# Design review: a minibinder for a cyanobacterial DUF2007 domain

The target is a DUF2007 domain-containing protein from Cyanobacteriota.

Target sequence: MSWITLRTTAMRWEAELMEQVLAAHGIPARIVDLGLTSYMGMGSPAALQVQSAHQWAARLLLSPIEEELESAD

Starting binder, 86 residues: SKKRVERLAMIVLAPIIDYLKEENPEKAEEVIREAYKLPAASEKTRILTVASALKSVFAEGESEEAKRGYKAAETVERIVLEGMGQ

Modelled complex:
Amino acid sequence: MSWITLRTTAMRWEAELMEQVLAAHGIPARIVDLGLTSYMGMGSPAALQVQSAHQWAARLLLSPIEEELESAD
Amino acid sequence: SKKRVERLAMIVLAPIIDYLKEENPEKAEEVIREAYKLPAASEKTRILTVASALKSVFAEGESEEAKRGYKAAETVERIVLEGMGQ
């Protein structure tokens, strides 16, 4: 099993909330800090990762959330 | 429509509330009643009230579902308290 990146987020808290959605449906996820490129005090970019076996289930669970958030702006 | 943290928080909490409604409907009613106890409360305040109540409800549970509910509610509470717009 290899970890793959579902998406990156500008703020770590975004990835944390998405991780909790996946956890509620039994999908393990992890958050990789992308801090080498982060701006001090401005953001904490992160990568939300799942194992490759769960990739499509995770995308299905998150896609309505991503569509709603993108259209809200 | 710039209430990104509040929308994500509700998306996280909704399935946890649905789970609680199935397992203990009386407790779920209490959580919702507490959230609307103050009619002029802000949306952030209501989210925090729900998250805190869910933490309390799930702190006594030993199942994997209760542990996940506690962790999710704790995460929402922390993020919303930190005033996360960024």
């Amino acid at each position: 099993m290899s970890w793959i990146t579902l998406r990156t987020t500008a703020m770590r808290w975004e990835a944390e909330l998405m991780e909790q959605v996946l956890a509620a449906h039994g999908i393990p996820a992890r958050i990789v800090d992308l801090g080498l490129t982060s701006y001090m005090g401005m953001g904490s970019p992160a990568a939300l990762q799942v194992q490759s076996a769960h990739q499509w289930a995770a995308r299905l669970l998150l896609s309505p959330i991503e569509e709603e958030l993108e259209s809200a702006d | 429509s710039k209430k990104r943290v509040e929308r994500l928080a509700m998306i996280v909490l909704a399935p946890i509330i649905d789970y609680l409604k199935e397992e203990n409907p009386e407790k779920a009613e209490e959580v919702i009643r507490e959230a609307y106890k103050l009619p002029a409360a802000s949306e952030k305040t209501r989210i925090l009230t729900v998250a805190s109540a869910l933490k309390s409800v799930f702190a006594e549970g030993e199942s994997e579902e209760a542990k996940r509910g506690y962790k999710a509610a704790e995460t929402v509470e922390r993020i919303v308290l930190e005033g996360m717009g960024q």

Every structure and binding outcome here is predicted by computation, and none is measured.

## Round 1

The binder takes lysine in place of Arg4, tyrosine in place of Arg78 and valine in place of Met84. The calculation disfavors the set. Neither it nor the starting design docks reliably, so no contacts explain the difference.

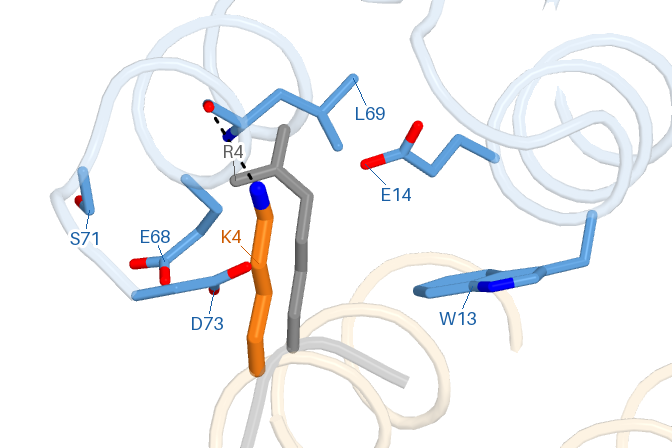
Lysine in place of binder Arg4 near target Trp13, Glu14 and Glu68, with the old side chain gray, the new one orange and target residues blue. Each close-up shows one of several predicted models, with close polar atoms joined by dashes; the text goes by what most predictions agree on, which may be fewer bonds.

## Round 2

Valine replaces binder Ile11, phenylalanine replaces Ile79 and glutamine replaces Met84. Predicted binding is weaker. These swaps in helices 1 and 4 leave the binder's placement uncertain, and the starting design remains the incumbent.

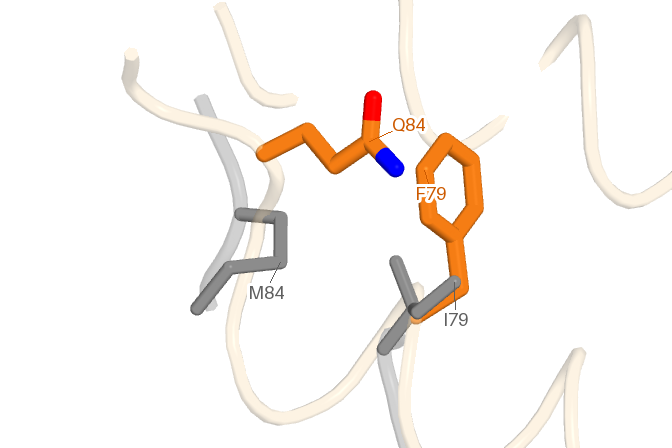
Phenylalanine in place of binder Ile79 and glutamine in place of Met84, with no target residue close enough to draw.

## Round 3

This round puts leucine in place of binder Glu22, isoleucine in place of Gly61, arginine in place of Leu81 and leucine in place of Gln86. The variant is less likely to bind, by the model. There is still no dependable interface to interpret, and the swaps are dropped.

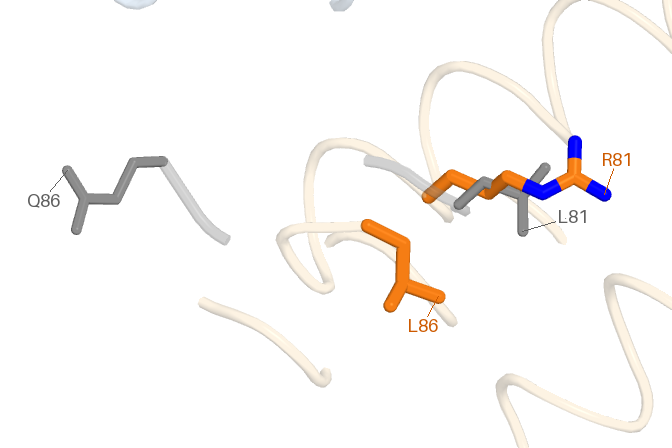
Leucine in place of binder Gln86 and arginine in place of Leu81, with no target residue within drawing range.

## Round 4

The only swap is glutamate in place of binder Gly83, late in helix 4. Predicted binding is far stronger, and this variant becomes the incumbent.

The binder now settles into a defined position, with Glu83 against target Trp13. Glutamate's methylene groups offer the indole ring a surface that glycine lacks, and glutamate is also the better helix former. Either property could explain the gain.

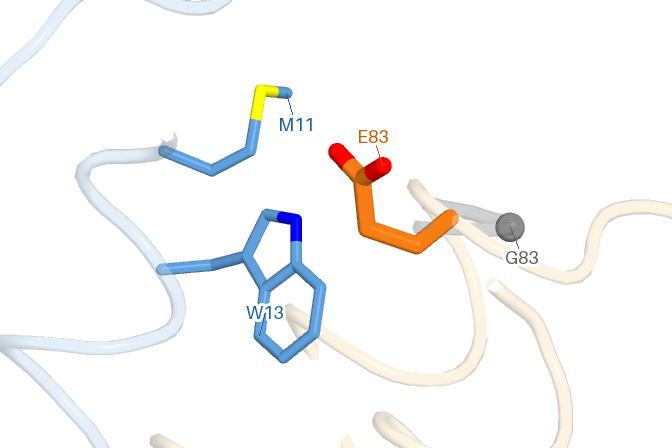
Glutamate in place of binder Gly83, beside target Met11 and Trp13.

## Round 5

The binder gets asparagine in place of Arg7, glutamate in place of Arg78, aspartate in place of Ile79 and lysine in place of Glu83. The calculation strongly disfavors them.

In the incumbent, binder Arg7 and Arg78 form salt bridges with target Glu68 and Glu16, respectively. Binder Ile79 nestles among target Trp13, Glu16 and Leu17, with binder Glu83 also on Trp13. The variant has no reliable docking. Removing both arginines and bringing acids toward target Glu16 is a plausible cause, though no swap is isolated.

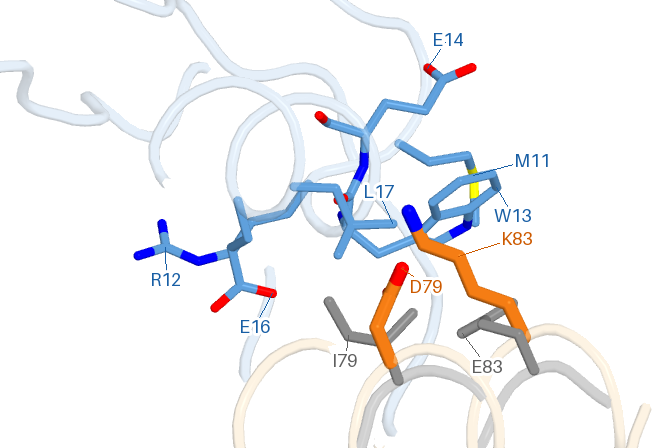
Aspartate in place of binder Ile79 and lysine in place of Glu83, overlaid on the incumbent's complex near target Trp13, Glu16 and Leu17.

## Round 6

Phenylalanine goes in place of both Lys71 and Ala72 of the binder, and threonine in place of Ile79. The set is predicted to be very harmful.

The incumbent's Ala72 sits against target Gln20, which its Lys71 only grazes. Large rings may crowd that spot, while threonine offers target Trp13 and Leu17 less nonpolar surface than isoleucine does. The defined interface disappears, and the incumbent stays.

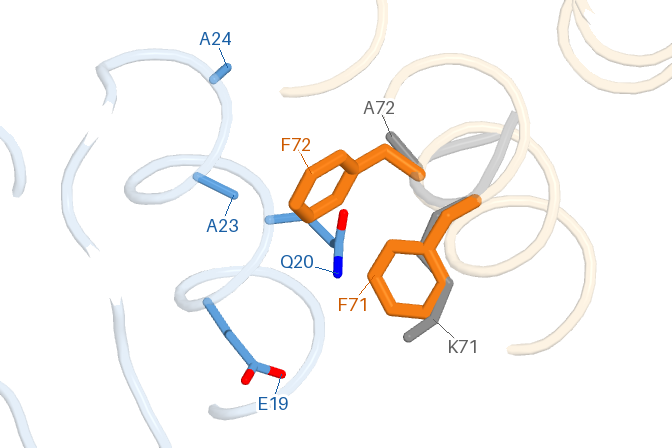
Phenylalanines in place of binder Lys71 and Ala72, overlaid on the incumbent's complex near target Glu19, Gln20, Ala23 and Ala24.

## Round 7

Asparagine replaces binder Ser1, leucine replaces Arg4 and proline replaces Ile79. The modelled interaction gets much weaker.

The incumbent's Ser1 brushes target Asp73, and its Arg4 pairs with target Glu14 while leaning on Leu69. The variant cannot be placed reliably. Proline is a natural suspect, since it removes the isoleucine at the interface and a backbone hydrogen bond in helix 4, but the swaps cannot be separated here.

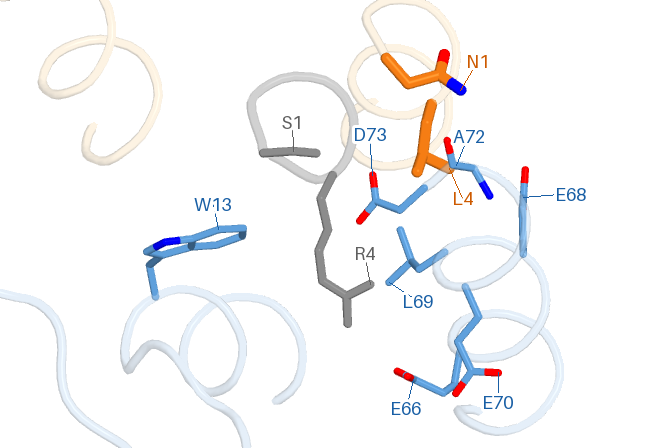
Leucine in place of binder Arg4 and asparagine in place of Ser1, overlaid on the incumbent's complex near target Trp13, Leu69 and Asp73.

## Round 8

Arginine goes in place of binder Glu82. Predicted binding is essentially unchanged. Neither side chain keeps a contact with the target, which fits the indifference to reversing the charge. The incumbent stands.

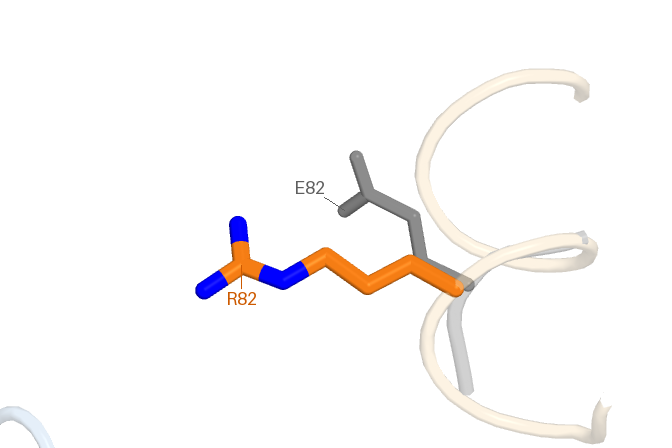
Arginine in place of binder Glu82, with no target residue near enough to show.

## Round 9

The swaps are phenylalanine in place of binder Lys3, tyrosine in place of Ala9 and phenylalanine in place of Lys71. By the model, this variant is far less likely to bind.

The old residues do little directly: Lys3 has no lasting contact, while Ala9 and Lys71 skim target Leu17 and Gln20, respectively. Even so, the docking becomes uncertain. Aromatic bulk at the interface edge may obstruct the fit, but the contacts do not settle the cause. The set is dropped.

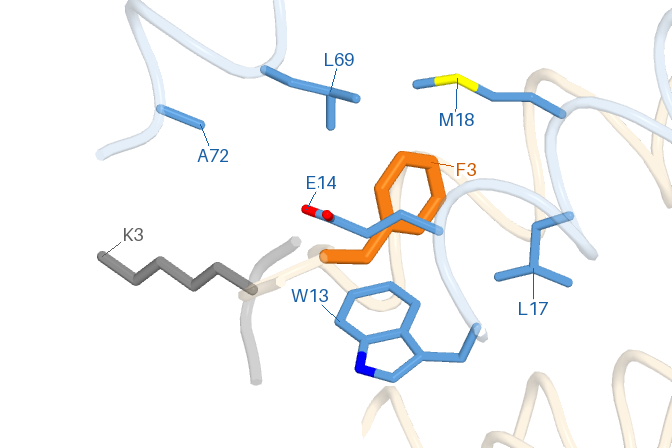
Phenylalanine in place of binder Lys3, overlaid on the incumbent's complex near target Trp13, Leu17 and Leu69.

## Round 10

The binder takes leucine in place of both Arg4 and Ile11, serine in place of Pro15 and arginine in place of Glu82. The calculation strongly favors the set, making this the new incumbent.

Binder Leu4 gives up arginine's salt bridge to target Glu14, keeps Leu69 and adds Trp13 and Ala72, a nonpolar patch well suited to leucine. Binder Leu11 extends from target Ile65 to Pro64 and Glu68. Binder Ser15 meets target Val21, where proline met Ala24, and binder Arg82 now forms a salt bridge with target Glu16.

Helix 1 appears to reseat, perhaps because its proline is gone. Binder Leu8 leaves target Leu17 and Met18 and gains Glu68, binder Val12 leaves target Gln20, and binder Tyr19 reaches target His25. No single swap earns the credit: Arg82 alone changes little in round 8, and Leu4 belongs to the disfavored set in round 7.

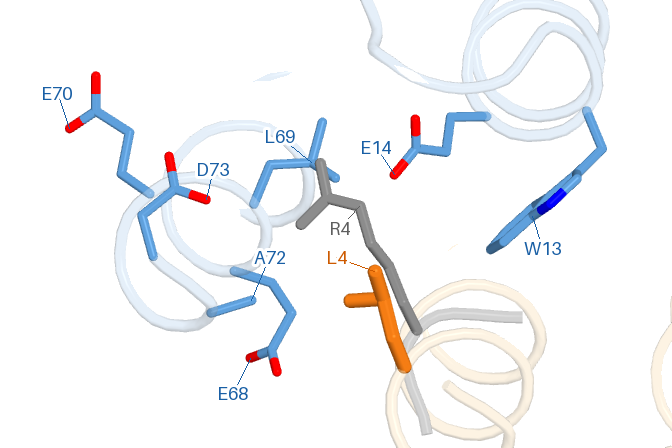
Leucine in place of binder Arg4, among target Trp13, Glu14, Leu69 and Ala72.

## Round 11

Tryptophan replaces binder Arg82. The swap is predicted to be harmless, with no clear gain. The salt bridge to target Glu16 gives way to ring contacts with target Trp13 and Met42, apparently an even trade. The incumbent keeps arginine.

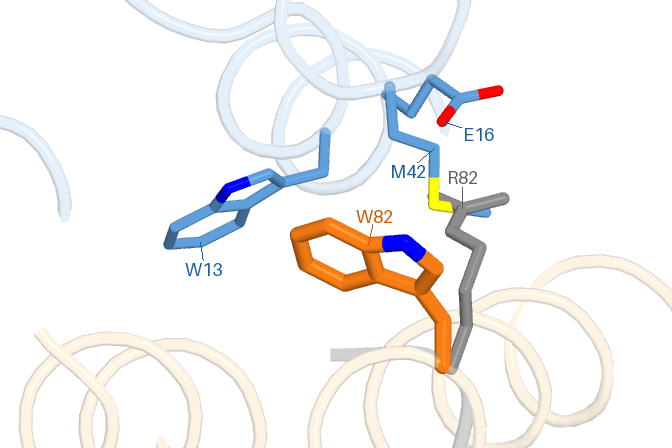
Tryptophan in place of binder Arg82, with target Trp13, Glu16 and Met42.

## Round 12

This round puts valine in place of binder Leu8, histidine in place of Tyr19 and asparagine in place of Thr75. The modelled interaction gets stronger, and all three carry forward.

Binder Val8 keeps target Trp13 and Leu69 and exchanges Glu68 for Leu17, a more fully nonpolar setting. Binder His19 stays against target His25, as tyrosine does, and adds a hydrogen bond to the backbone of target Ala24. Binder Asn75 retains threonine's contact with target Gln20 and adds a hydrogen bond, as paired amides readily do.

Nearby, binder Arg68 loses target Ala23, including a backbone hydrogen bond, and meets Gly26. Binder Val76 and Ile79 pick up target Gln20 and Glu16, respectively, while binder Leu11 loses target Pro64. The gain may come from closer fit, better polar pairing or both.

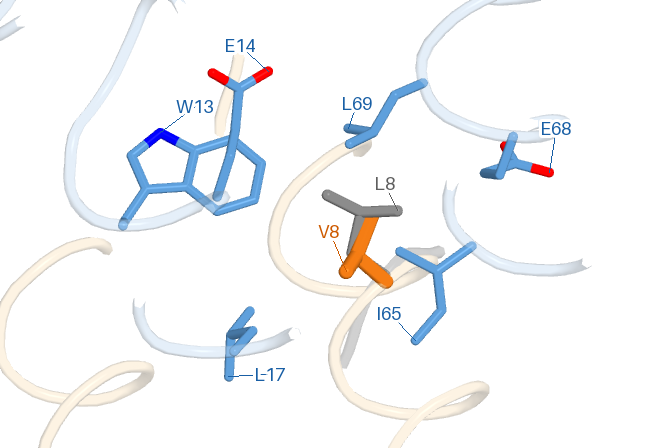
Valine in place of binder Leu8, surrounded by target Trp13, Leu17, Ile65, Glu68 and Leu69.

## Round 13

Proline goes in place of binder Val8, valine in place of Ala72 and leucine in place of Ile79. Predicted binding is much weaker.

The binder still docks, but its Pro8 trades target Trp13 for Glu68, its Leu4 loses target Trp13 and Leu69, and its Ser15 loses target Val21. Binder Val72 meets target Ala23 and Ala24 instead of Gln20, which binder Val12 now touches. Binder Leu79 keeps isoleucine's partners. The losses cluster on helix 1, suggesting distortion by proline, although extra bulk at position 72 could also shift the binder. The incumbent stays.

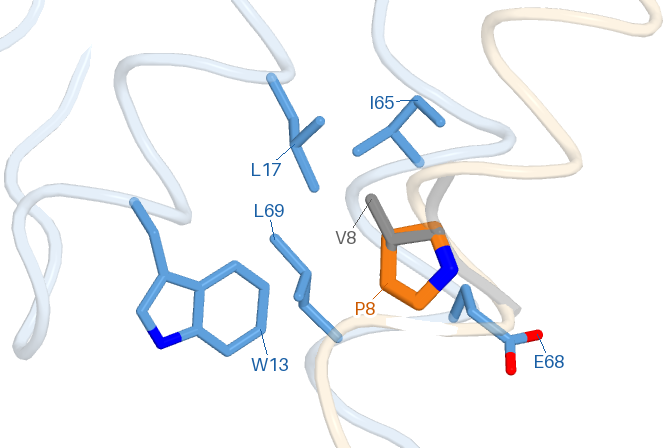
Proline in place of binder Val8, near target Trp13, Leu17, Glu68 and Leu69.

## Round 14

Alanine replaces both His19 and Lys27 of the binder, and glycine replaces Ala40. The calculation shows no real preference, so the incumbent is retained.

Binder Ala19 touches target Ala24 and His25 without histidine's hydrogen bond. Binder Ser15 now hydrogen-bonds to target His25 through both backbone and side chain, which may compensate. Binder positions 27 and 40 have no lasting target contact before or after.

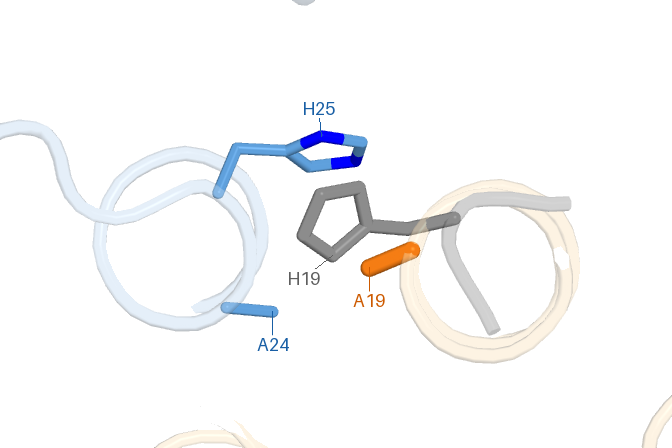
Alanine in place of binder His19, next to target Ala24 and His25.

## Round 15

The binder takes alanine in place of Val12. The modelled interaction holds about steady. Valine rests on target Leu17 and Val21, whereas alanine only grazes those residues and Ile65. Binder Val8 gains target Ile65, possibly offsetting the loss. Val12 stays.

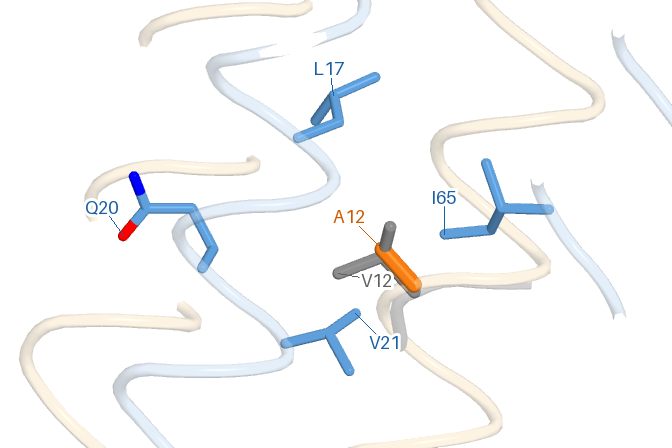
Alanine in place of binder Val12, with target Leu17, Gln20, Val21 and Ile65.

## Round 16

The swaps are leucine in place of binder Arg7, arginine in place of both Ala9 and Ala72, and leucine in place of Glu83. Together they are predicted to be severely harmful, and they are dropped.

No reliable docking survives. Leucine cannot reproduce the salt bridge from binder Arg7 to target Glu68, and long charged chains replace alanines lying near target Leu17 and Gln20. The glutamate against target Trp13 also goes. Any of these changes could contribute.

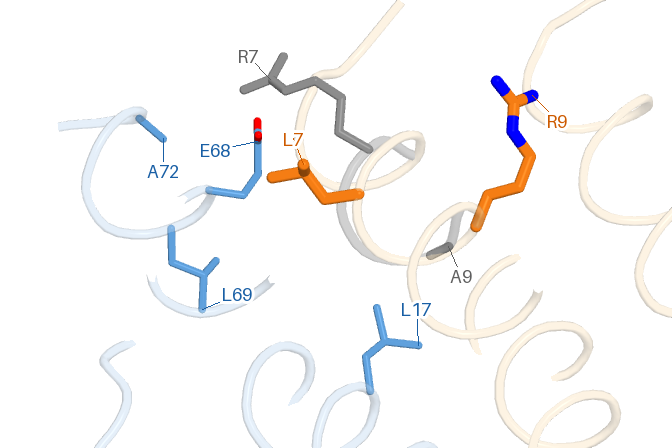
Leucine in place of binder Arg7 and arginine in place of Ala9, overlaid on the incumbent's complex near target Leu17, Glu68 and Leu69.

## Round 17

Aspartate goes in place of binder Glu62, in a loop. The variant is about as likely to bind, by the model. Neither acid holds a target contact. Binder Glu83 comes close to the like-charged target Glu16 without evident cost, and the incumbent is kept.

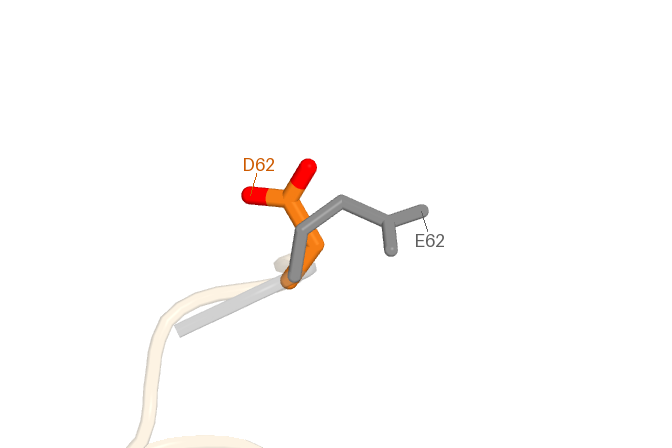
Aspartate in place of binder Glu62, with no target residue close enough to draw.

## What the target wants

The best design is the round 12 variant, which carries the swaps from rounds 4, 10 and 12. Its predicted binding is far stronger than the starting design's, and its modelled interface is well defined.

Final binder: SKKLVERVAMLVLASIIDHLKEENPEKAEEVIREAYKLPAASEKTRILTVASALKSVFAEGESEEAKRGYKAAENVERIVLREMGQ

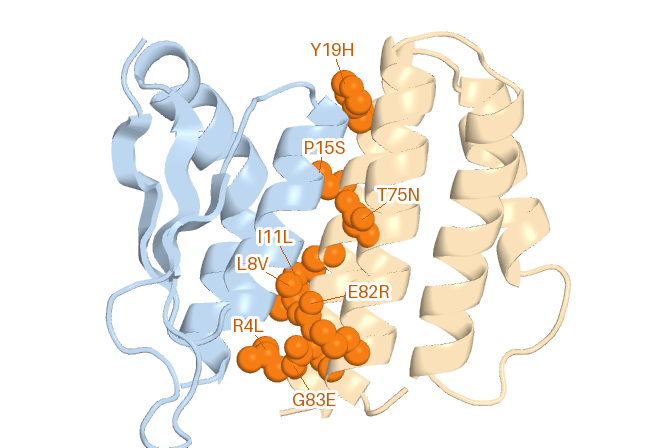
The final complex, with the target pale blue, the binder pale orange and side chains that differ from the start as orange spheres.

The predictions favor binder helices 1 and 4 covering the target's nonpolar helical face. On helix 1, that means aliphatic side chains: Leu4, Val5 and Val8 around target Trp13, with Leu4 and Val8 also on Leu69, then Leu11 on target Ile65, Val12 on target Leu17 and Val21, and Ile16 on target Ala24. On helix 4, binder Val76 and Ile79 cover target Leu17. Glutamate in place of binder Gly83, against target Trp13, is the only swap predicted to be helpful on its own.

Polar partners complete the favored interface: binder Arg7 for target Glu68, Asn75 for target Gln20, Arg82 for target Glu16 and His19 for the backbone of target Ala24. Some positions have latitude, since the model tolerates tryptophan at binder position 82 and alanine at 12 or 19.

The predictions argue against proline in the contacting helices, larger residues in place of binder Ala9 or Ala72, acids facing target Glu16 from positions 78 and 79, and giving up binder Arg7 or Ile79. Each of these cautions comes from combined swaps, so the cost of any one remains uncertain.